A loop phenylalanine, next to a methionine, marks this site on the target, a DUF779 domain-containing protein. An 86-residue minibinder starts with its second and fourth helices against that pair. All structures here are modelled, and all binding outcomes are predicted from them rather than measured.

Target sequence: MAIQRVVASDAALNLINDLKLRHGELIFHQSGGCCDGSAPMCFAAGEFMLGDADILLGEIGNVPFYMSKSQYEYWKHTQLIIDAIPGNGGMFSLERPSGLRFITRSRLFTDEELSDL

Starting binder: GNEEVLAAYQKAHRNKDVDALAAIFQSQLRRVRDPSVSLKEAEATYKLLTKMLREAIATTEDPSNRHDYKVRLQFAERVFEAKKKQ

This is the structural model for those sequences.
């Protein structure tokens, strides 16, 4: 069974579905340095441009989730669990008007899971 | 034009109106990316956009906003590099 590097909570999936209805095709991207804070950001597909440093980590709610190389080095031993909680989303992130924000929760992969990656 | 964009930016910046700033930055980035906009016009738009973003980065006291502006500046650079290759 293939382990997924990124998954979403029910709350995040509900928000993703709402954003798809409002905006069409979406893309997630998580970027930033280790000390400046990082959060997943949700864009309409045409509002984001991939660069050479972007890695496709997986899909959540049938939306591709990309991560910068620097973030991948930080997170590569953990499963990302994307959740949605009350709060203000990032300035350019589509969920900001909803009063909800995407956040990244995580857990360490087990040794067996890491060997299967 | 650029004079009208700068005036709108200065108003939003003065008022600390983050949502207005975001809208300005997004509209200008769309213009840089727009295939109907010439490279010369896209470059002028890009130079003003990055100047405004660098000022927002330098002056904001909110670390979360500063992060978002820095990410947007990186995206603007990618968009303009792609434009030059068209």
């Amino acid at each position: 069974m293939a382990i997924q590097r990124v998954v979403a909570s029910d709350a995040a999936l509900n928000l993703i579905n709402d954003l798809k209805l409002r905006h069409g095709e979406l893309i997630f991207h998580q970027s930033g340095g280790c000390c400046d804070g990082s959060a997943p950001m949700c864009f309409a597909a045409g509002e984001f441009m991939l660069g050479d440093a972007d890695i496709l980590l997986g899909e959540i709610g049938n939306v591709p989730f990309y991560m910068s190389k620097s973030q991948y080095e930080y997170w590569k031993h953990t499963q990302l669990i994307i959740d949605a909680i009350p709060g203000n989303g990032g300035m350019f992130s589509l969920e900001r008007p909803s009063g909800l924000r995407f956040i990244t929760r995580s857990r360490l992969f087990t040794d067996e899971e890491l060997s299967d990656l | 034009g650029n004079e009208e964009v700068l005036a709108a930016y200065q108003k939003a910046h003065r008022n600390k109106d983050v949502d207005a700033l975001a809208a300005i930055f997004q509209s200008q980035l769309r213009r840089v990316r727009d295939p109907s906009v010439s490279l010369k016009e896209a470059e002028a738009t890009y130079k003003l956009l990055t100047k405004m973003l660098r000022e927002a980065i330098a002056t904001t006291e909110d670390p979360s906003n500063r992060h978002d502006y820095k990410v947007r500046l990186q995206f603007a650079e990618r968009v303009f590099e792609a434009k030059k290759k068209q």

Each round makes swaps in the parent, meaning the best binder so far.

## Round 1: R72L+F75Y+R78F

On binder helix 4, Arg72 touches target Phe92, Phe75 meets target Phe43 and Phe48, and Arg78 bonds to target Asp54 and the Met49 backbone. Checked computationally, the trio looks like a major downgrade. No reliable pose emerges. Losing Arg78's polar bonds may contribute, but the swaps cannot be separated.

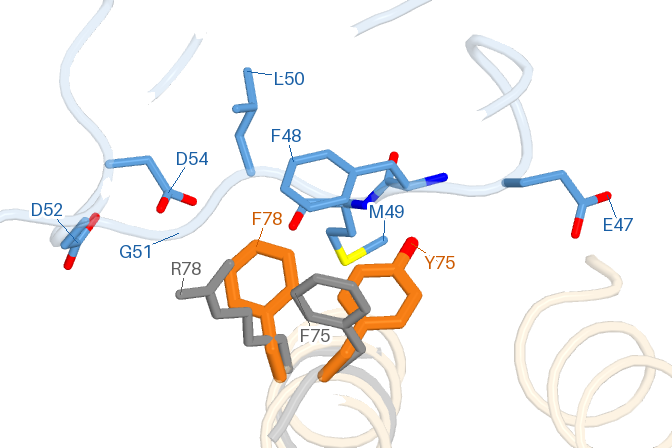
R78F and F75Y laid onto the parent's pose near target Phe48, Met49 and Asp54, with old side chains gray, new ones orange and target residues blue. Each close-up shows one of several predicted models, with close polar atoms joined by dashes; the description keeps to bonds found in a majority of the models.

## Round 2: R72D

Binder Arg72 rests against target Phe92. Predicted affinity improves with R72D, which becomes the parent. The pose shifts: Asp72 touches target Gly90, Met91 and Phe92, and both it and binder Gln26 hydrogen-bond to the Met91 backbone. A short hydrogen-bond acceptor probably lets this loop settle closer.

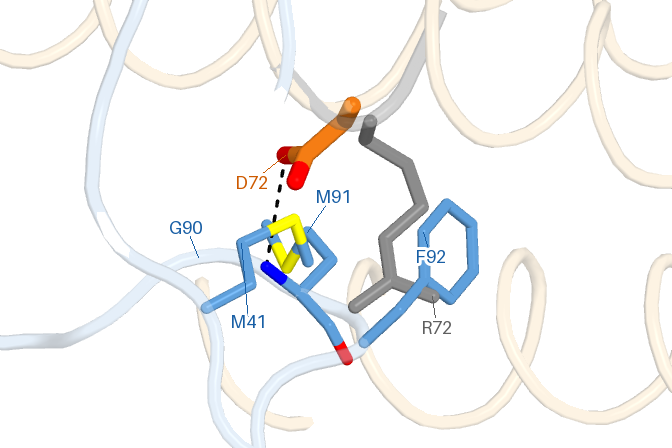
R72D beside target Gly90, Met91 and Phe92, with the old binder laid onto the new pose.

## Round 3: L21M+Q26E+Y69N

Binder Leu21 grazes target Met91, Tyr69 packs against it, and Gln26 bonds to its backbone. Put simply, the variant is expected to stick far less tightly. It cannot be placed with confidence. Glutamate lacks glutamine's hydrogen-bond donor and asparagine lacks tyrosine's broad face, so either could cost grip.

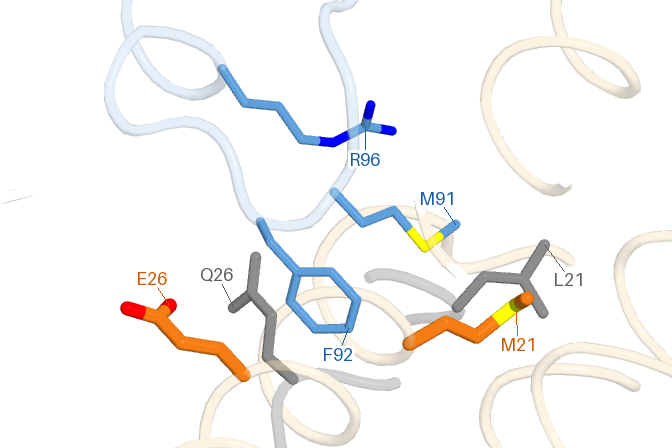
Q26E and L21M near target Met91, Phe92 and Arg96.

## Round 4: K70P+F75L

Binder Lys70 has no consistent contact, while Phe75 sits among target Met41, Phe43, Phe48 and Phe92. The computed call is weaker binding than the parent's. Leu75 keeps the phenylalanines but loses Met41, and Pro70 stays off the target. Poorer filling or a proline-strained helix could explain the decline.

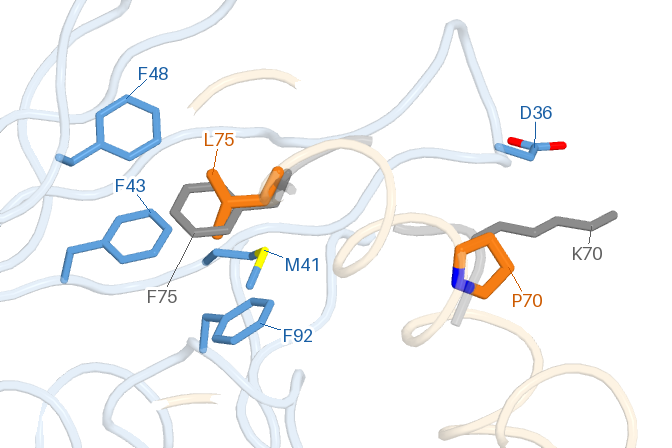
F75L and K70P with target Asp36, Met41, Phe43, Phe48 and Phe92.

## Round 5: V71A+D72E

Binder Val71 covers target Ser31, Ser38, Ala39 and Met41, while Asp72 holds the target's Met91 loop. This form is predicted to perform far worse than the parent. The pose moves, leaving Ala71 skimming Ser31 and Glu72 without the backbone bond. Since the charge is conserved, side-chain size at either position is the likelier cause.

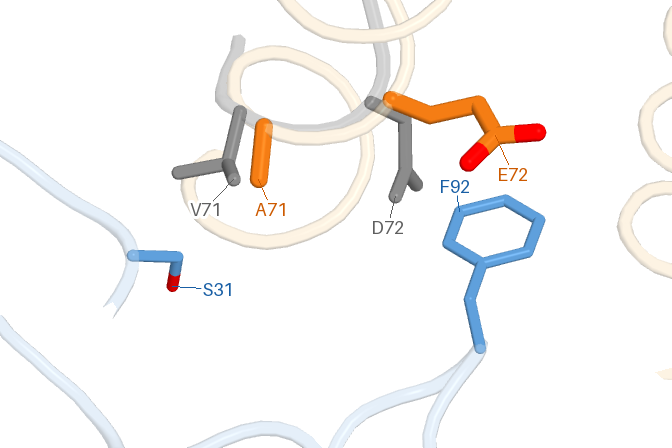
V71A and D72E near target Ser31 and Phe92, with the old binder laid onto the new pose.

## Round 6: H67Y+Y69F

Binder His67 bonds to the backbone of target Asp36 and Ser38, and Tyr69 leans on target Met91. Modelled engagement wanes sharply. Tyr67 keeps only the Ser38 bond, Phe69 still meets Met91, and binder Phe75 leaves target Met41. These modest changes do not fully explain the drop.

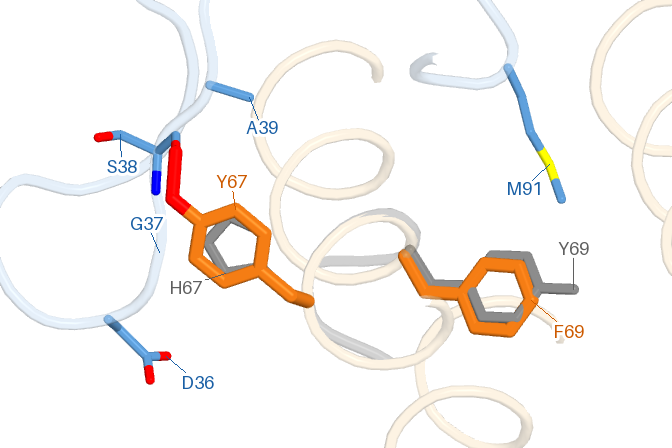
H67Y and Y69F near target Asp36, Ser38 and Met91.

## Round 7: V18L+F75Y

Binder Val18 brushes target Asn88, Met91 and Arg96, while Phe75 occupies the target's phenylalanine cluster. In the model, the pair looks like an upgrade and is carried forward. Leu18's backbone bonds to Arg96. Tyr75 loses target Met41 but keeps the aromatic contacts and bonds to the target's Glu47 backbone. Either new bond might help.

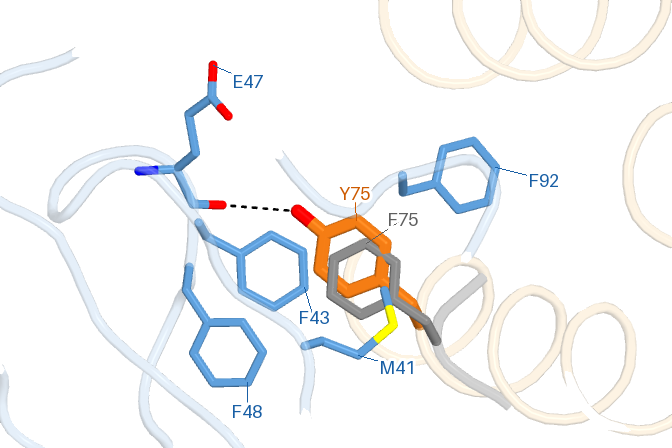
F75Y among target Phe43, Glu47, Phe48 and Phe92.

## Round 8: K70R

In this parent, binder Lys70 forms a salt bridge with target Asp36. Predicted affinity after K70R is essentially unchanged, so the parent stays. Arg70 makes no lasting contact, suggesting that the bridge is worth little.

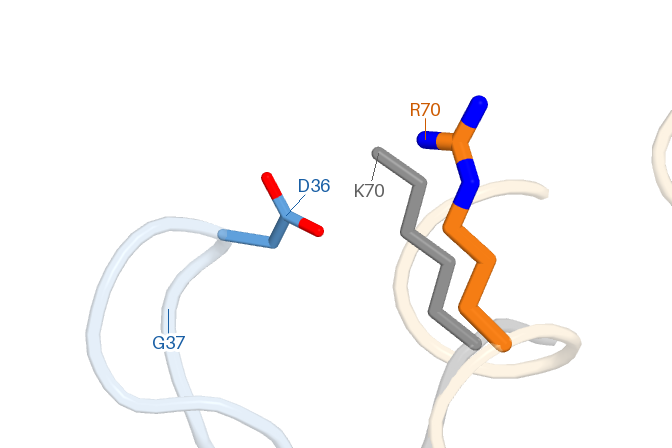
K70R near target Asp36 and Gly37.

## Round 9: E77Q

Binder Glu77 has no regular partner on the target. With E77Q, the binder is expected to stick much as before, and the swap is not kept. Gln77 is also unengaged, so this charge probably matters little.

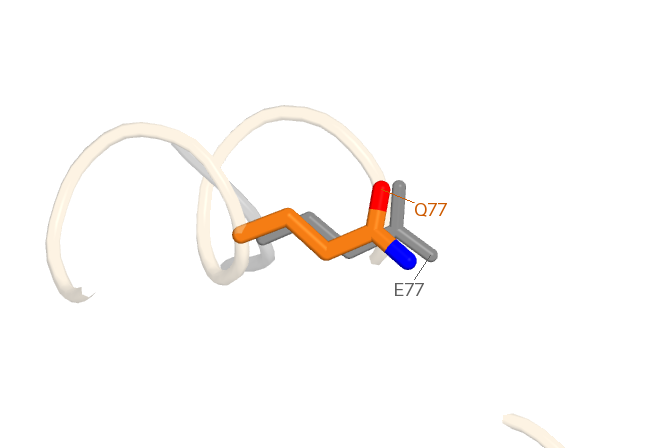
E77Q, with no target residue close enough to draw.

## Round 10: D68K+Q74H+Y75I

Binder Asp68 pairs with target Arg101, Gln74 bonds to the target's Gly32 backbone, and Tyr75 fills the aromatic cluster. The prediction is greatly weakened binding. Lys68 reaches the target's Asn88 backbone but brings positive charge near Arg101, while His74 and Ile75 pack without their predecessors' hydrogen bonds. Repulsion and lost bonds plausibly add up.

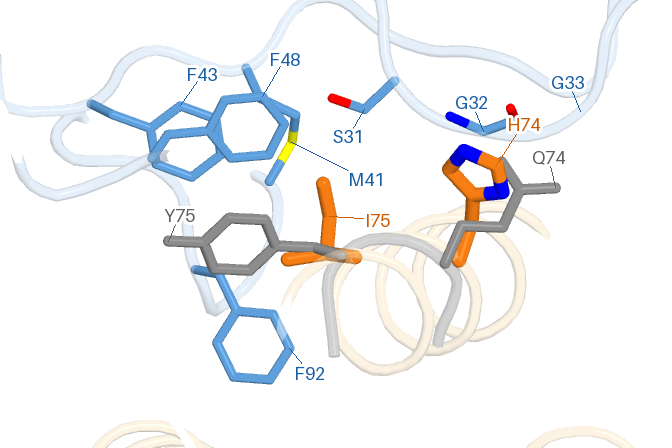
Y75I and Q74H near target Ser31, Gly32, Phe43 and Phe48.

## Round 11: L21V+A22V

On binder helix 2, Leu21 skims target Met91 and Ala22 touches target Arg96. This form performs worse than the parent in the model. Val21 loses contact, Val22 meets both residues, and Arg96 loses its bonds to binder Leu18 and Asp19. The branched Val22 may crowd this edge.

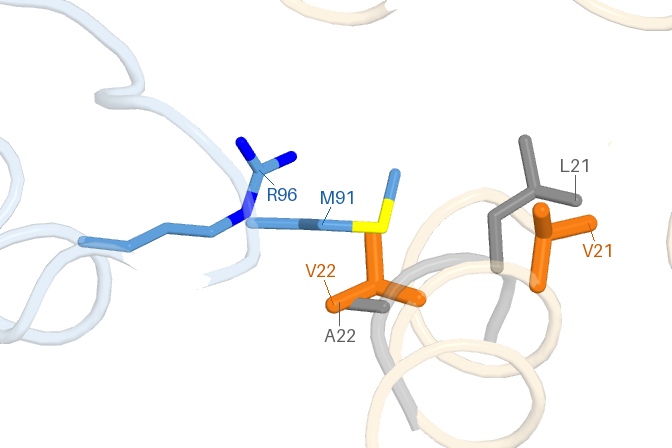
A22V and L21V beside target Met91 and Arg96.

## Round 12: L18T+A82Y

Binder Leu18 bonds through its backbone to target Arg96, and Ala82 touches target Met49. Predicted engagement holds about level, and the parent stands. Thr18 loses the bond and Tyr82 finds no additional partner, suggesting tolerant positions, although opposing effects could cancel.

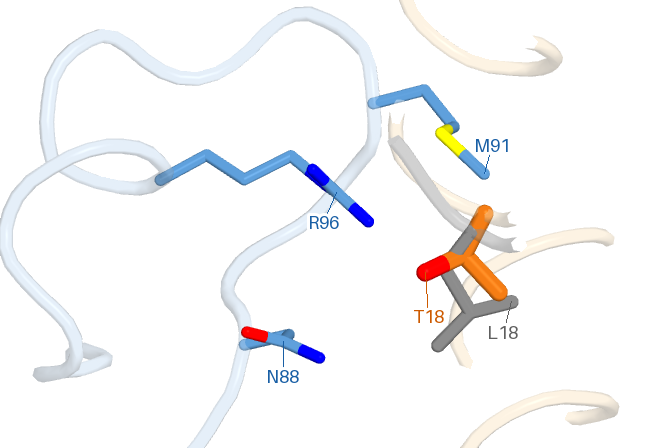
L18T near target Asn88, Met91 and Arg96.

## Round 13: V71H+D72Y

Binder Val71 lies against the target's Ser31 and Ala39 patch, and Asp72 grips the target's Met91 backbone. Once modelled, the pair looks like a severe downgrade. In a shifted pose, His71 touches only Ser31 and Tyr72 only target Phe92. Rings may be too bulky for these close approaches.

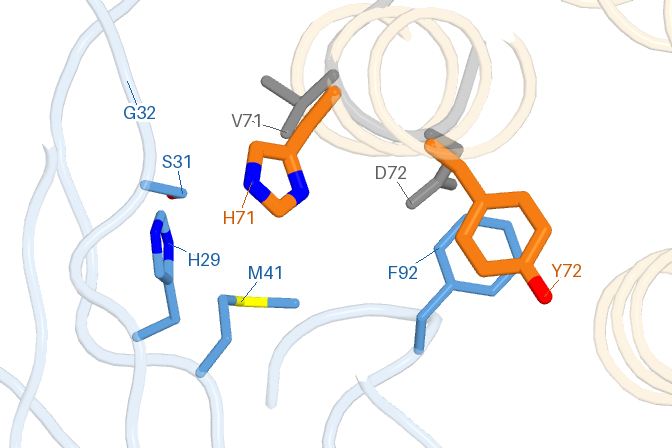
V71H and D72Y near target Ser31 and Phe92, with the old binder laid onto the new pose.

## Round 14: V71Q+F80W

Binder Val71 covers that same patch without hydrogen bonds, and Phe80 has no stable target contact. Computed affinity improves, making this the parent. Gln71 bonds to the backbone of target Ser31 and Ala39, and binder Gln74 also bonds to Ser31, though binder His67 loses its backbone bonds. Trp80 remains unengaged, so Gln71's amide is the likelier contributor, but it is not tested alone.

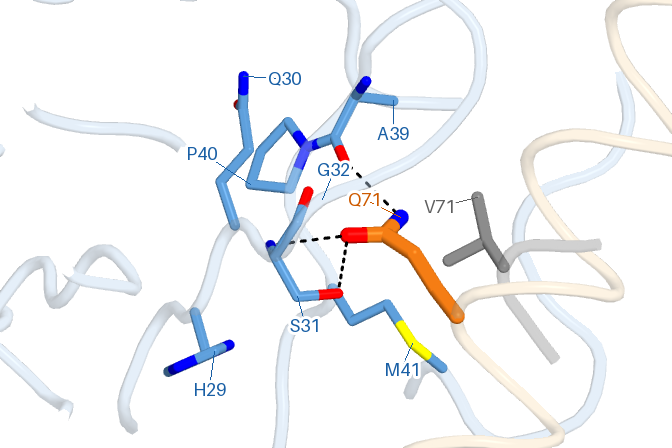
V71Q beside target Ser31, Ala39 and Met41.

## Round 15: D68Q

Binder Asp68 touches target Gly90 and forms a salt bridge with target Arg101. In short, D68Q is predicted to loosen the binder's hold. Gln68 trades the bridge for a bond to Gly90's backbone, and the bonds of binder Gln71 and Gln74 rearrange. A neutral amide apparently cannot replace the charge pair.

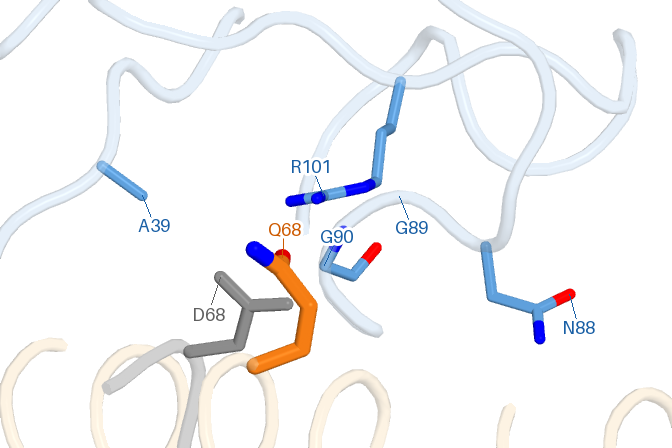
D68Q near target Gly90 and Arg101.

## Round 16: Q71F+Q74S

Binder Gln71 and Gln74 both bond to target Ser31, and Gln71 also to target Ala39. The modelled verdict is much weaker binding. Phe71 merely rests on Ser31, and Ser74 loses steady contact. This patch seems to reward polar groups with enough reach.

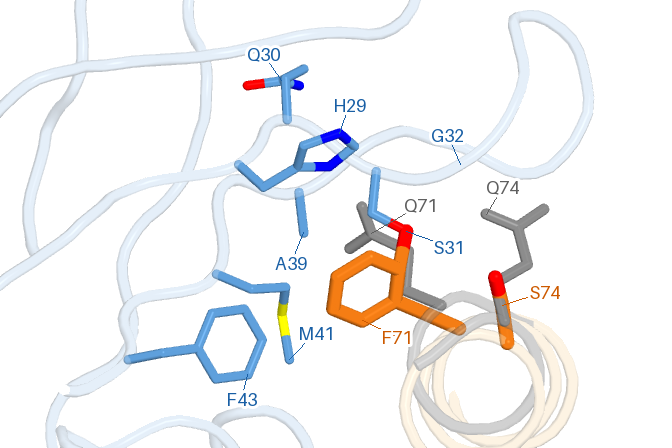
Q71F and Q74S near target Ser31, Ala39 and Met41.

## Round 17: Y75F

Binder Tyr75 sits in the aromatic cluster and bonds to the target's Glu47 backbone. The Y75F form is predicted to perform on a par with the parent, which is retained. Phe75 keeps the ring contacts, and binder His67 gains contacts with target Gly32 and Gly33. The ring probably matters more than the hydroxyl.

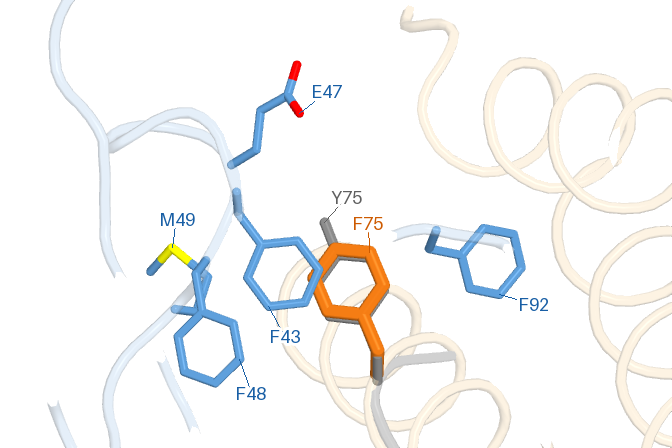
Y75F among target Phe43, Glu47, Phe48 and Phe92.

## Round 18: F25L+S64T+Q74E

Binder Phe25 lies against target Met91 and Phe92, Ser64 grazes target Arg101, and Gln74 bonds to target Ser31. Predicted engagement strengthens, and all three swaps are kept. Leu25 and Glu74 preserve their contacts, and Thr64 meets target Gly37. Binder His67 and Asp72 gain bonds to the backbone of target Ser31 and Phe92 respectively, while binder Leu18 and Asp19 lose theirs to target Arg96. Better seating on the loops may be responsible, but no single swap can be credited.

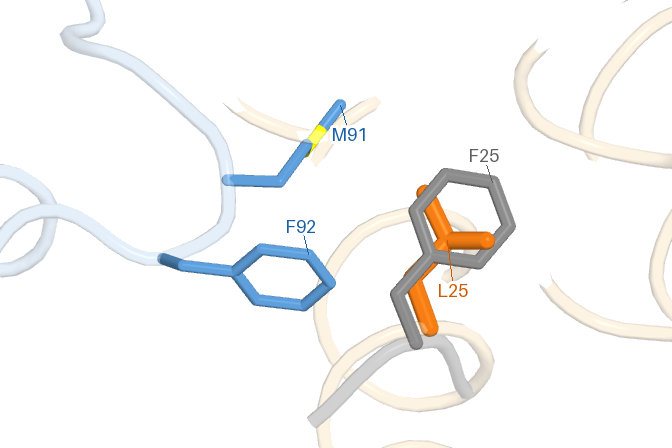
F25L beside target Met91 and Phe92.

## The resulting binder

The round 18 design is the best overall and is predicted to bind far better than the start. It carries V18L+F25L+S64T+V71Q+R72D+Q74E+F75Y+F80W.

Final binder: GNEEVLAAYQKAHRNKDLDALAAILQSQLRRVRDPSVSLKEAEATYKLLTKMLREAIATTEDPTNRHDYKQDLEYAERVWEAKKKQ

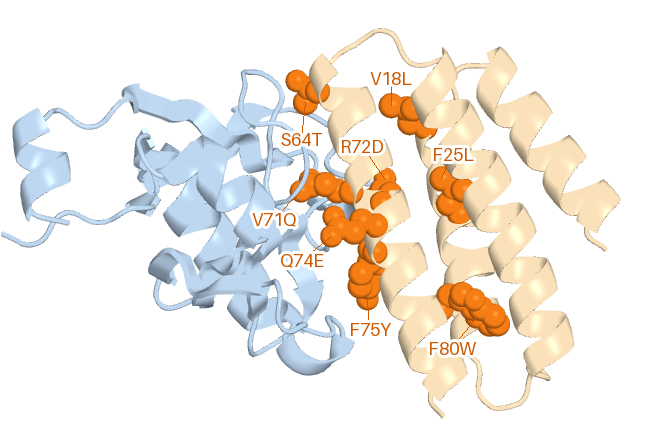
The final complex, with the target pale blue, the binder pale orange and side chains that differ from the start as orange spheres.

## What the target wants

The predictions favor a binder that surrounds target Met91 and Phe92 while bonding to their backbone. Binder Leu25, Leu29 and Tyr69 supply hydrophobic surface, and Gln26 and a short Asp72 supply hydrogen bonds. Single swaps give the clearest support to Asp72 and to a negative charge at binder position 68, facing target Arg101.

Elsewhere on binder helix 4, the models favor glutamine at 71 and a long polar side chain at 74 toward target Ser31, with tyrosine or phenylalanine at 75 in the aromatic cluster. Binder Ala22, His67 and Arg78 seem worth keeping, though that evidence comes from combined swaps.

The predictions argue against rings at binder positions 71 and 72, a longer side chain at 72, a neutral or positive residue at 68 and, more tentatively, aliphatic residues at 75 or proline within helix 4.